Researcher: A tyrosine sits on a helix of our target, near a cysteine-rich loop. The target is a 2Fe-2S ferredoxin from Pseudomonadota, or possibly one domain of it, and the binder is an 81-residue minibinder.

Target sequence: MPVIHVTNRKGVSSTLEAEVGVPLMEALREHGDVEALCGGNCACATCHVHIDERWIERVGSAGPDEMTLLDYSMEKRPTSRLSCQVQMVEAFDGLQLHIAASEG

Starting binder: SNEKERIAADYIDAIEDAIDNGDDSYLDIFDDALDAFYEVDPDLIQRGKDLIRRLAKKLSPKQLFQPMTIIIKYIAHKANN

Backbone model:
């Protein structure tokens, strides 16, 4: 199972195991890093993460709708992704990310 | 100090209620919510309306609730500043 390195909103780093073939958001929710308020509907602040710069190209770009939704985020960065839109694959073993600040 | 956020919250509640009742008026309520802050940035408001219509071709009303909420809150926040 891929191991993910997560830095939470308080700057605390931890590791978690993620199941291949499920959204990244599900692993973060089960680990307690996100409130999971949106249930995978792609638009809640708790789903927003910043992918480490060394990983962003391997994780891939946001689709058009995700990208446009991110435009309405006060925490948008070039590394932003909505974790409900990132499918876990074996190649993401070692993925590093930060949980974006809460937007309510 | 947070009257615009309260107005936004009232619109968000109305949208949720319409969705829960299967009432197609939720999109009209969304448009009204954005138009309540029309002086903020008309281009930003129109882009939000267009995005939701594009998503509506692929997503159910329940799936649209969160993106509508994000857009309304962002525009209301800009109206406060």
């Amino acid at each position: 199972m891929p191991v993910i390195h997560v830095t939470n909103r308080k700057g605390v780093s931890s590791t978690l195991e993620a199941e291949v073939g499920v959204p990244l958001m599900e692993a973060l929710r089960e680990h307690g890093d996100v409130e999971a308020l949106c249930g995978g509907n792609c638009a809640c602040a708790t789903c927003h993460v910043h992918i480490d710069e060394r990983w962003i190209e391997r994780v891939g770009s946001a689709g058009p709708d995700e990208m446009t939704l991110l435009d309405y985020s006060m925490e948008k960065r070039p590394t932003s992704r909505l974790s409900c839109q990132v499918q876990m694959v074996e190649a993401f073993d070692g993925l590093q990310l930060h949980i974006a600040a809460s937007e309510g | 100090s947070n009257e615009k956020e309260r107005i936004a919250a009232d619109y968000i509640d109305a949208i949720e209620d319409a969705i829960d009742n299967g009432d197609d008026s939720y999109l009209d309520i969304f448009d009204d919510a954005l138009d309540a802050f029309y002086e903020v940035d008309p281009d930003l408001i129109q882009r939000g309306k267009d995005l939701i219509r594009r998503l509506a071709k692929k997503l159910s009303p329940k799936q649209l609730f969160q993106p509508m909420t994000i857009i309304i809150k962002y525009i209301a926040h800009k109206a406060n500043n």

How do they meet?

Modeller: Every structure and outcome here is a computational prediction, not a measurement. The binder's third and fourth helices face the target's helical Asp65, Thr68, Leu69 and Tyr72, along with loop residues such as Cys38, Ala43 and Met74.

Researcher: Binder Leu55, on helix 3, rests against target Asp65. What does L55E do?

Modeller: It is predicted to be deleterious, so leucine stays. No reliable pose emerges, probably because the new carboxylate repels Asp65.

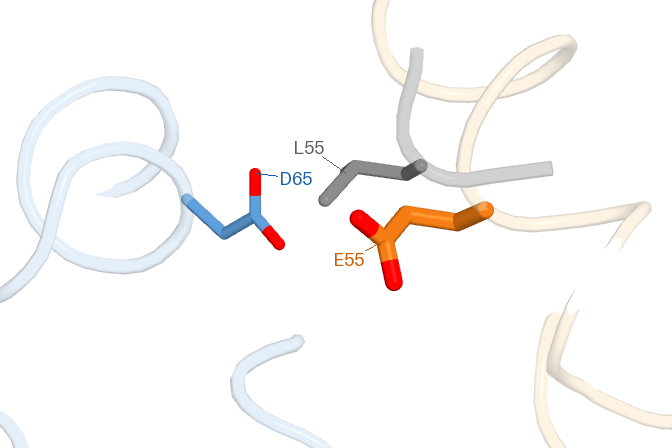
L55E beside target Asp65, with the old side chain gray, the new one orange and target residues blue. Each close-up shows one of several predicted models, with close polar atoms joined by dashes; a bond that most other predictions lack is treated as absent in the text.

Researcher: Gly48, also on binder helix 3, makes a backbone hydrogen bond to target Tyr72. How about G48M?

Modeller: That design is inferior by the score and is dropped. Its placement is uncertain. Glycine may let the helix approach Tyr72 more closely than a long side chain allows.

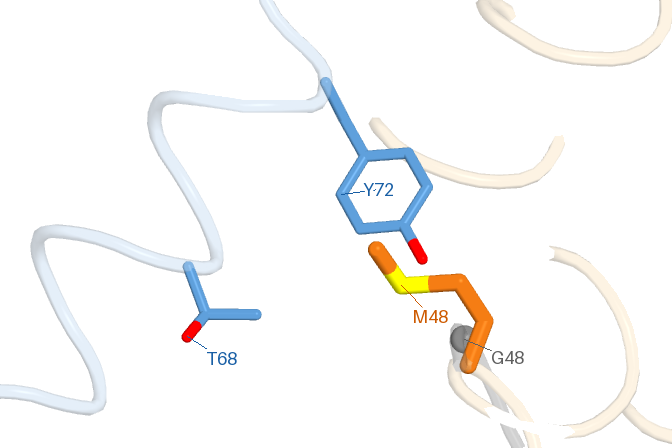
G48M laid onto the earlier pose, with target Thr68 and Tyr72.

Researcher: On binder helix 4, Gln63 grazes target Asn41 and Gln66 lies against Cys38. What about Q63M with Q66D?

Modeller: The pair is predicted to be beneficial, giving the best design so far. Met63 brushes target Asn41 and Ala43, while Asp66 brushes Cys38 and Ala43. Such light contacts don't explain the gain, and neither swap can be credited alone.

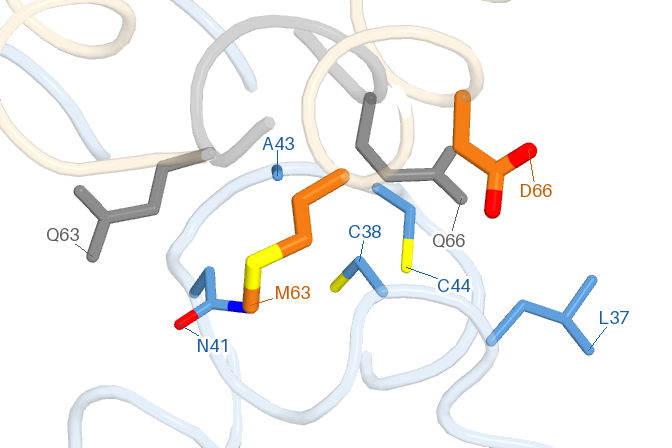
Q63M and Q66D with target Leu37, Cys38, Asn41, Ala43 and Cys44.

Researcher: Binder Thr69, on that helix, has no consistent target contact. And T69V?

Modeller: The prediction is neutral, and threonine stays. Valine makes no lasting contact either, so replacing a hydroxyl with a methyl probably matters little here.

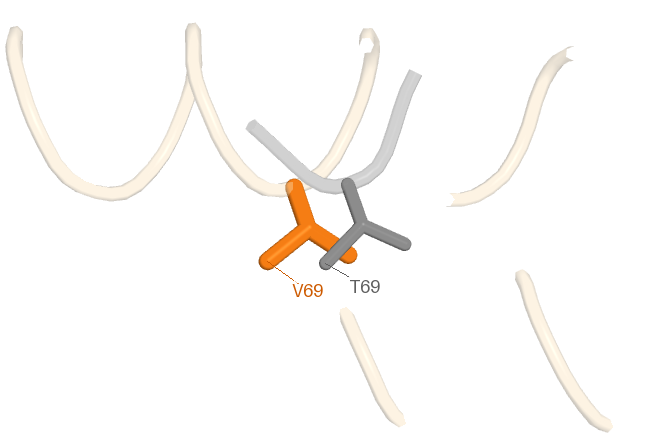
T69V, with no target residue close enough to draw.

Researcher: Leu44 on binder helix 3 touches target Tyr72 and hydrogen-bonds to it through the backbone. What happens with L44G?

Modeller: It comes out neutral and isn't adopted. The backbone bond survives, but the packing goes, as does binder Arg47's salt bridge to target Asp71. Binder Pro67 and Ile70 gain contact with target Leu69, which may compensate.

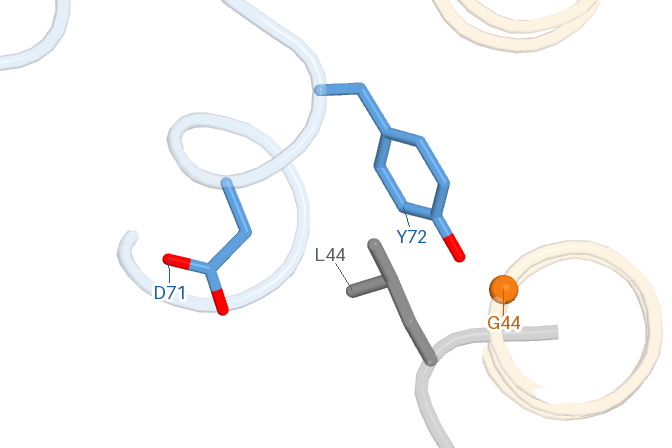
L44G with target Asp71 and Tyr72.

Researcher: Binder Gly48 still has its backbone bond to Tyr72. What about G48D?

Modeller: This swap is predicted to be strongly deleterious and is discarded. The binder finds no dependable pose. Aspartate likely crowds the ring and puts a charge where water can hardly reach it.

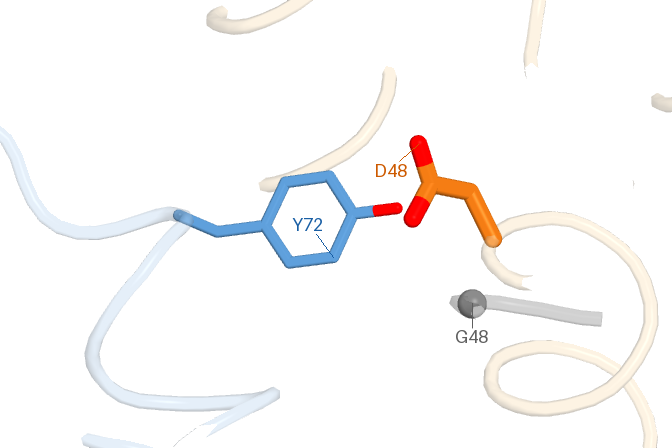
G48D beside target Tyr72.

Researcher: In the best design so far, binder Leu55 just grazes target Cys42. What does L55K give?

Modeller: A design far superior by the score, and we carry it forward. Lys55 forms a salt bridge with target Asp65, hydrogen-bonds to the backbone of Asn41 and Cys42, and lies against Cys42. Its long, positive side chain seems suited to linking the acidic helix with the loop's carbonyls. Binder Leu44, Arg47 and Asp66 also gain packing on target Asp71, Thr68 and Leu37 respectively, though binder Ile70 leaves Cys44.

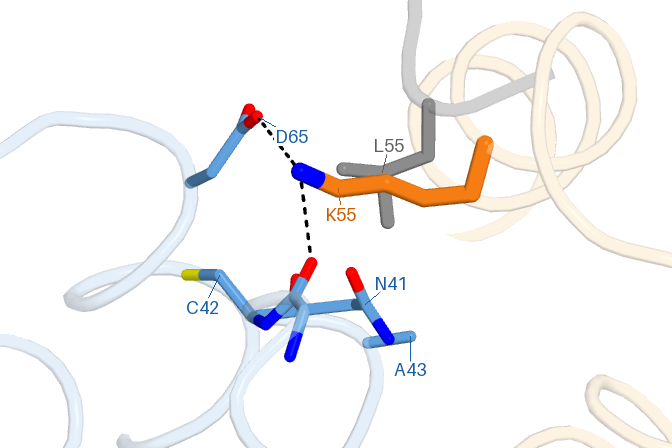
L55K with target Asn41, Cys42, Ala43 and Asp65.

Researcher: Binder Leu59, in a loop, touches target Asn41, and Ile71 on helix 4 touches Tyr72. How do L59F and I71W fare together?

Modeller: They are far inferior by the score, so both are dropped. No trustworthy pose results. Either larger ring could overfill its space, but the pair doesn't reveal which.

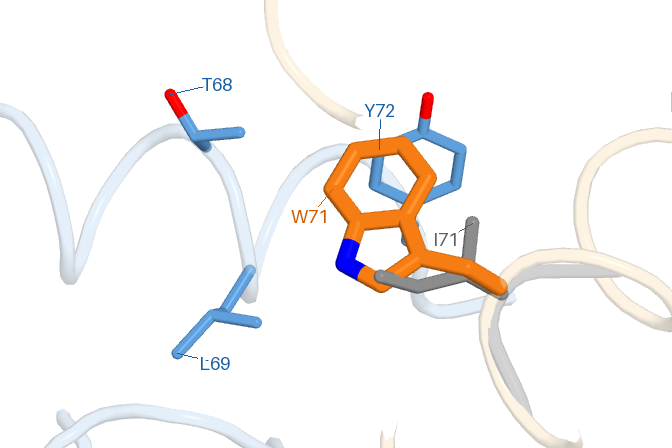
I71W laid onto the earlier pose, with target Thr68, Leu69 and Tyr72.

Researcher: Binder Gly48 now lightly touches target Thr68 and Tyr72. And G48V?

Modeller: The predicted effect is strongly deleterious, and glycine remains. Valine does pack against Tyr72, but binder Leu44 loses its backbone bond to that residue and Arg47 its packing on Thr68. The added bulk probably props the helices apart.

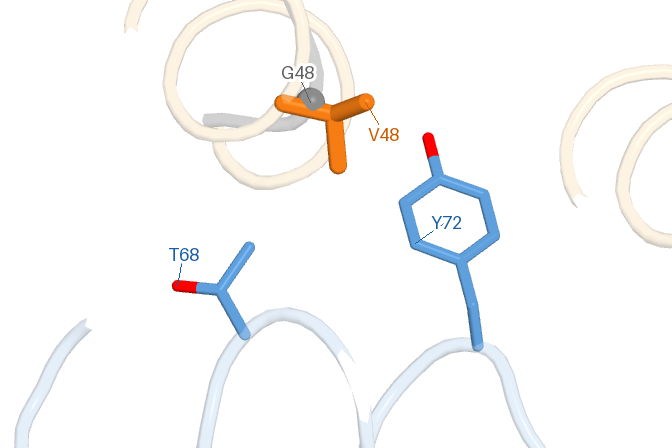
G48V with target Thr68 and Tyr72.

Researcher: Asp10 on binder helix 1 has no regular target contact, while Lys55 engages Asn41, Cys42 and Asp65. What about D10N with K55L?

Modeller: By the score, that combination is inferior, and we leave it. Asn10 stays clear of the target, Leu55 only skims Asp65, and the pose shifts. Binder Leu44 loses target Asp71 and Arg47 loses Thr68, although Pro67 gains Leu69. Given L55K alone, losing lysine is the likelier cause.

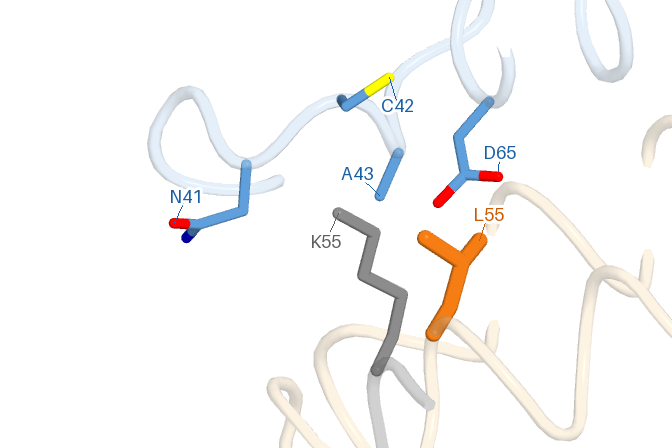
K55L with target Asn41, Cys42, Ala43 and Asp65.

Researcher: Binder Met63 brushes target Cys38 and Asn41. What does M63F do?

Modeller: It is predicted to be deleterious, so methionine stays. Phenylalanine sits more firmly against Cys38, which doesn't account for the decline. A rigid ring may simply suit this loop less well.

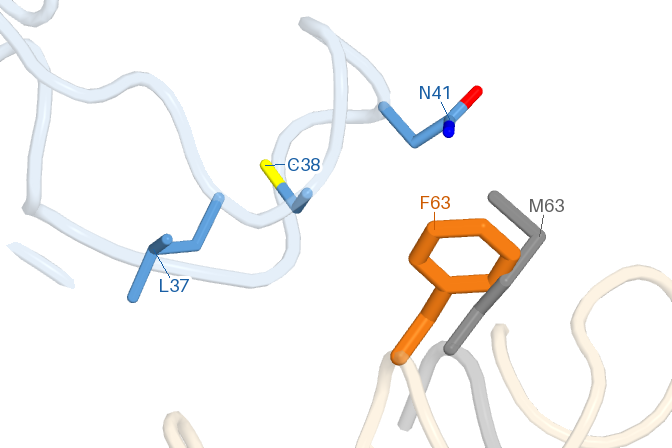
M63F with target Leu37, Cys38 and Asn41.

Researcher: Binder Gly48 skims Thr68 and Tyr72, and Leu59 rests on Asn41. How about G48T with L59A?

Modeller: The design is inferior by the score and isn't kept. Thr48 touches and hydrogen-bonds to target Tyr72, while Ala59 hardly reaches Asn41. Binder Lys55 and Met63 gain packing on Asn41 and Cys38 respectively, but Lys55 loses its bond to Cys42. The same Leu44 and Arg47 contacts vanish as with valine, suggesting crowding at 48, though L59A may contribute.

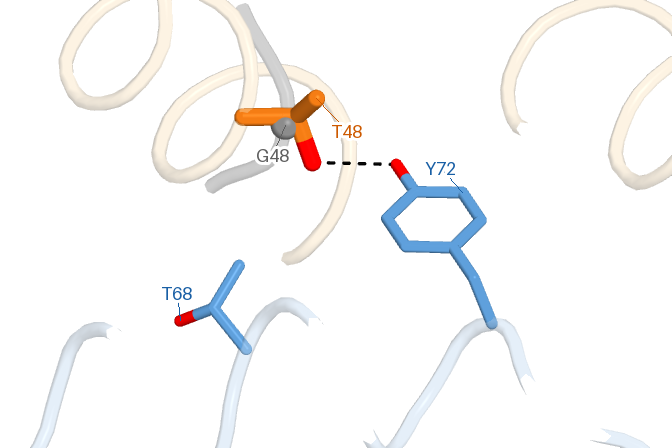
G48T with target Thr68 and Tyr72.

Researcher: Leu64 on binder helix 4 makes only glancing contact with target Ala43. And L64M?

Modeller: The swap is predicted to be beneficial, making this the best design so far. Met64 has no persistent target contact, so the interface offers no clear explanation.

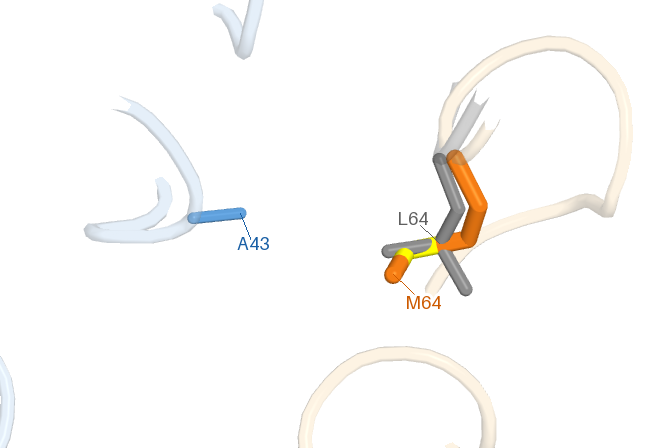
L64M near target Ala43.

Researcher: Leu51 on binder helix 3 nestles against target Asp65, Thr68 and Leu69. What happens with L51N?

Modeller: It is far inferior by the score, and leucine stays. The pose becomes uncertain. Polar asparagine presumably can't replace leucine's hydrophobic fit against the Thr68 methyl and Leu69.

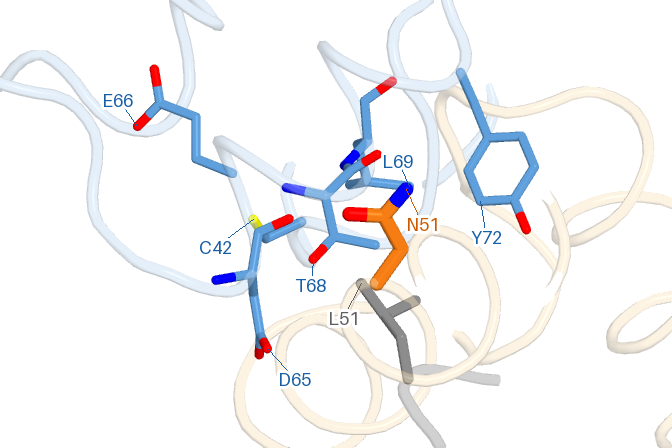
L51N laid onto the earlier pose, with target Cys42, Asp65, Glu66, Thr68, Leu69 and Tyr72.

Researcher: On binder helix 4, Pro67 lies against target Ala43 and Cys44, and Ile71 against Tyr72. What about P67V with I71Q?

Modeller: Together they are predicted to be strongly deleterious and are set aside. There is no convincing pose. Valine could alter the local backbone, and glutamine puts a polar group beside the ring, but their effects can't be separated.

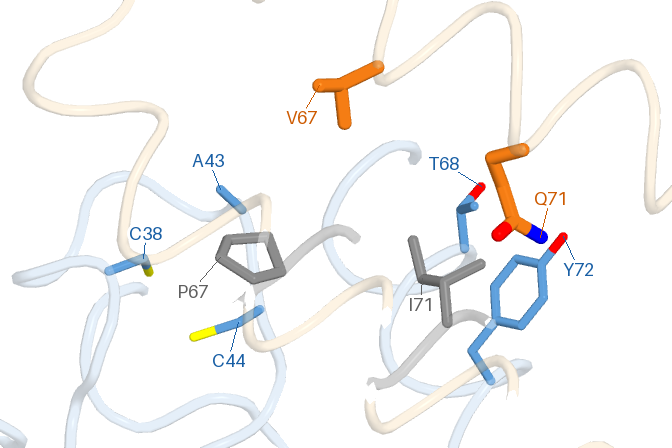
P67V and I71Q laid onto the earlier pose, with target Cys38, Ala43, Cys44, Thr68 and Tyr72.

Researcher: Binder Lys55 currently pairs with target Asp65, bonds to the Asn41 backbone and touches Cys42 and Ala43. What does K55E do?

Modeller: That design is far inferior by the score, so lysine remains. No reliable placement survives. Glutamate can't donate the hydrogen bond and probably repels Asp65, consistent with L55E.

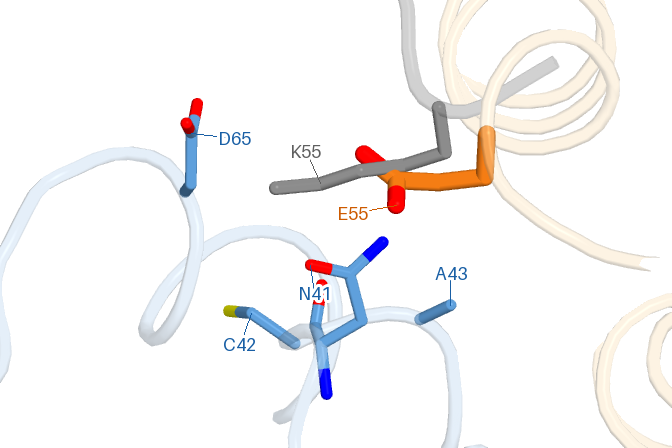
K55E with target Asn41, Cys42, Ala43 and Asp65.

Researcher: Binder Leu44 touches target Asp71 and Tyr72 and keeps its backbone bond to Tyr72. How about L44F?

Modeller: A strongly deleterious effect is predicted, and the swap is dropped. The model can't place the binder confidently. Since glycine is tolerated in an earlier design, this position seems more sensitive to added bulk than to lost packing.

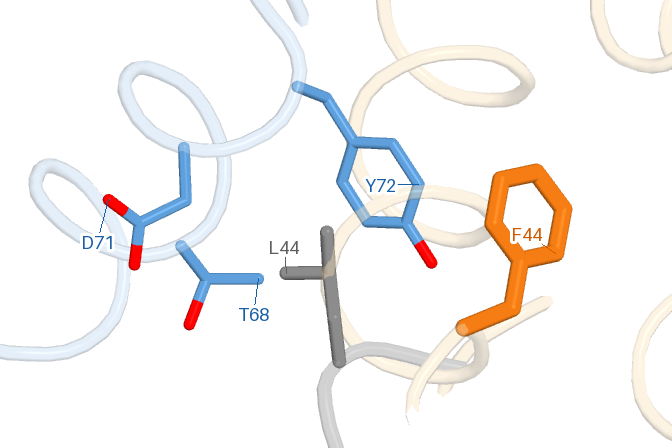
L44F laid onto the earlier pose, with target Thr68, Asp71 and Tyr72.

Researcher: Which design is best overall?

Modeller: The one carrying L55K, Q63M, L64M and Q66D. It is far superior to the start by the score, with a confidently predicted interface.

Final binder: SNEKERIAADYIDAIEDAIDNGDDSYLDIFDDALDAFYEVDPDLIQRGKDLIRRKAKKLSPKMMFDPMTIIIKYIAHKANN

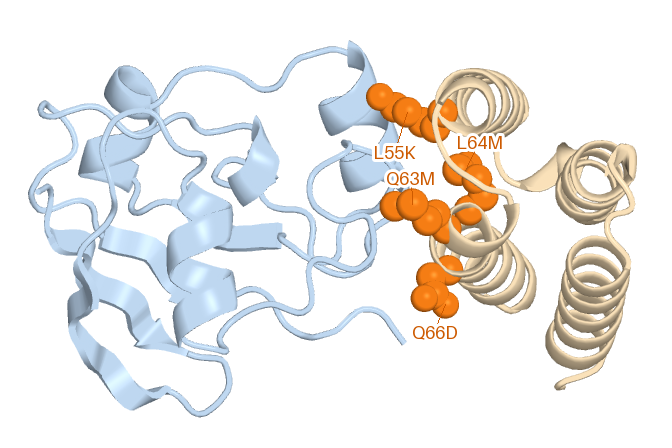
The final complex, with the target pale blue, the binder pale orange and side chains that differ from the start as orange spheres.

Researcher: What does this target want from a binder?

Modeller: The predictions favor lysine at binder position 55, reaching target Asp65 and the Asn41 backbone, and hydrophobic Leu51 against Thr68 and Leu69. Beside target Tyr72, they favor glycine at 48 and nothing bulkier than leucine at 44, apparently preserving a close backbone approach.

In the final model, binder Arg54 and Arg47 pair with target Asp65 and Asp71. Binder Ile71, Tyr74 and Ile75 surround Tyr72, while Tyr74, His77 and Lys78 meet Met74. Against the cysteine-rich loop, binder Leu59 touches Asn41, Asp66 touches Leu37, and Pro67 covers Ala43 and Cys44. These roles rest on modelled contacts or paired swaps, so they are less certain. Methionines at 63 and 64 are favored for unclear reasons.

The predictions argue against an acid at binder position 55, polar asparagine at 51, any side chain tried at 48, and phenylalanine at 44 or 63.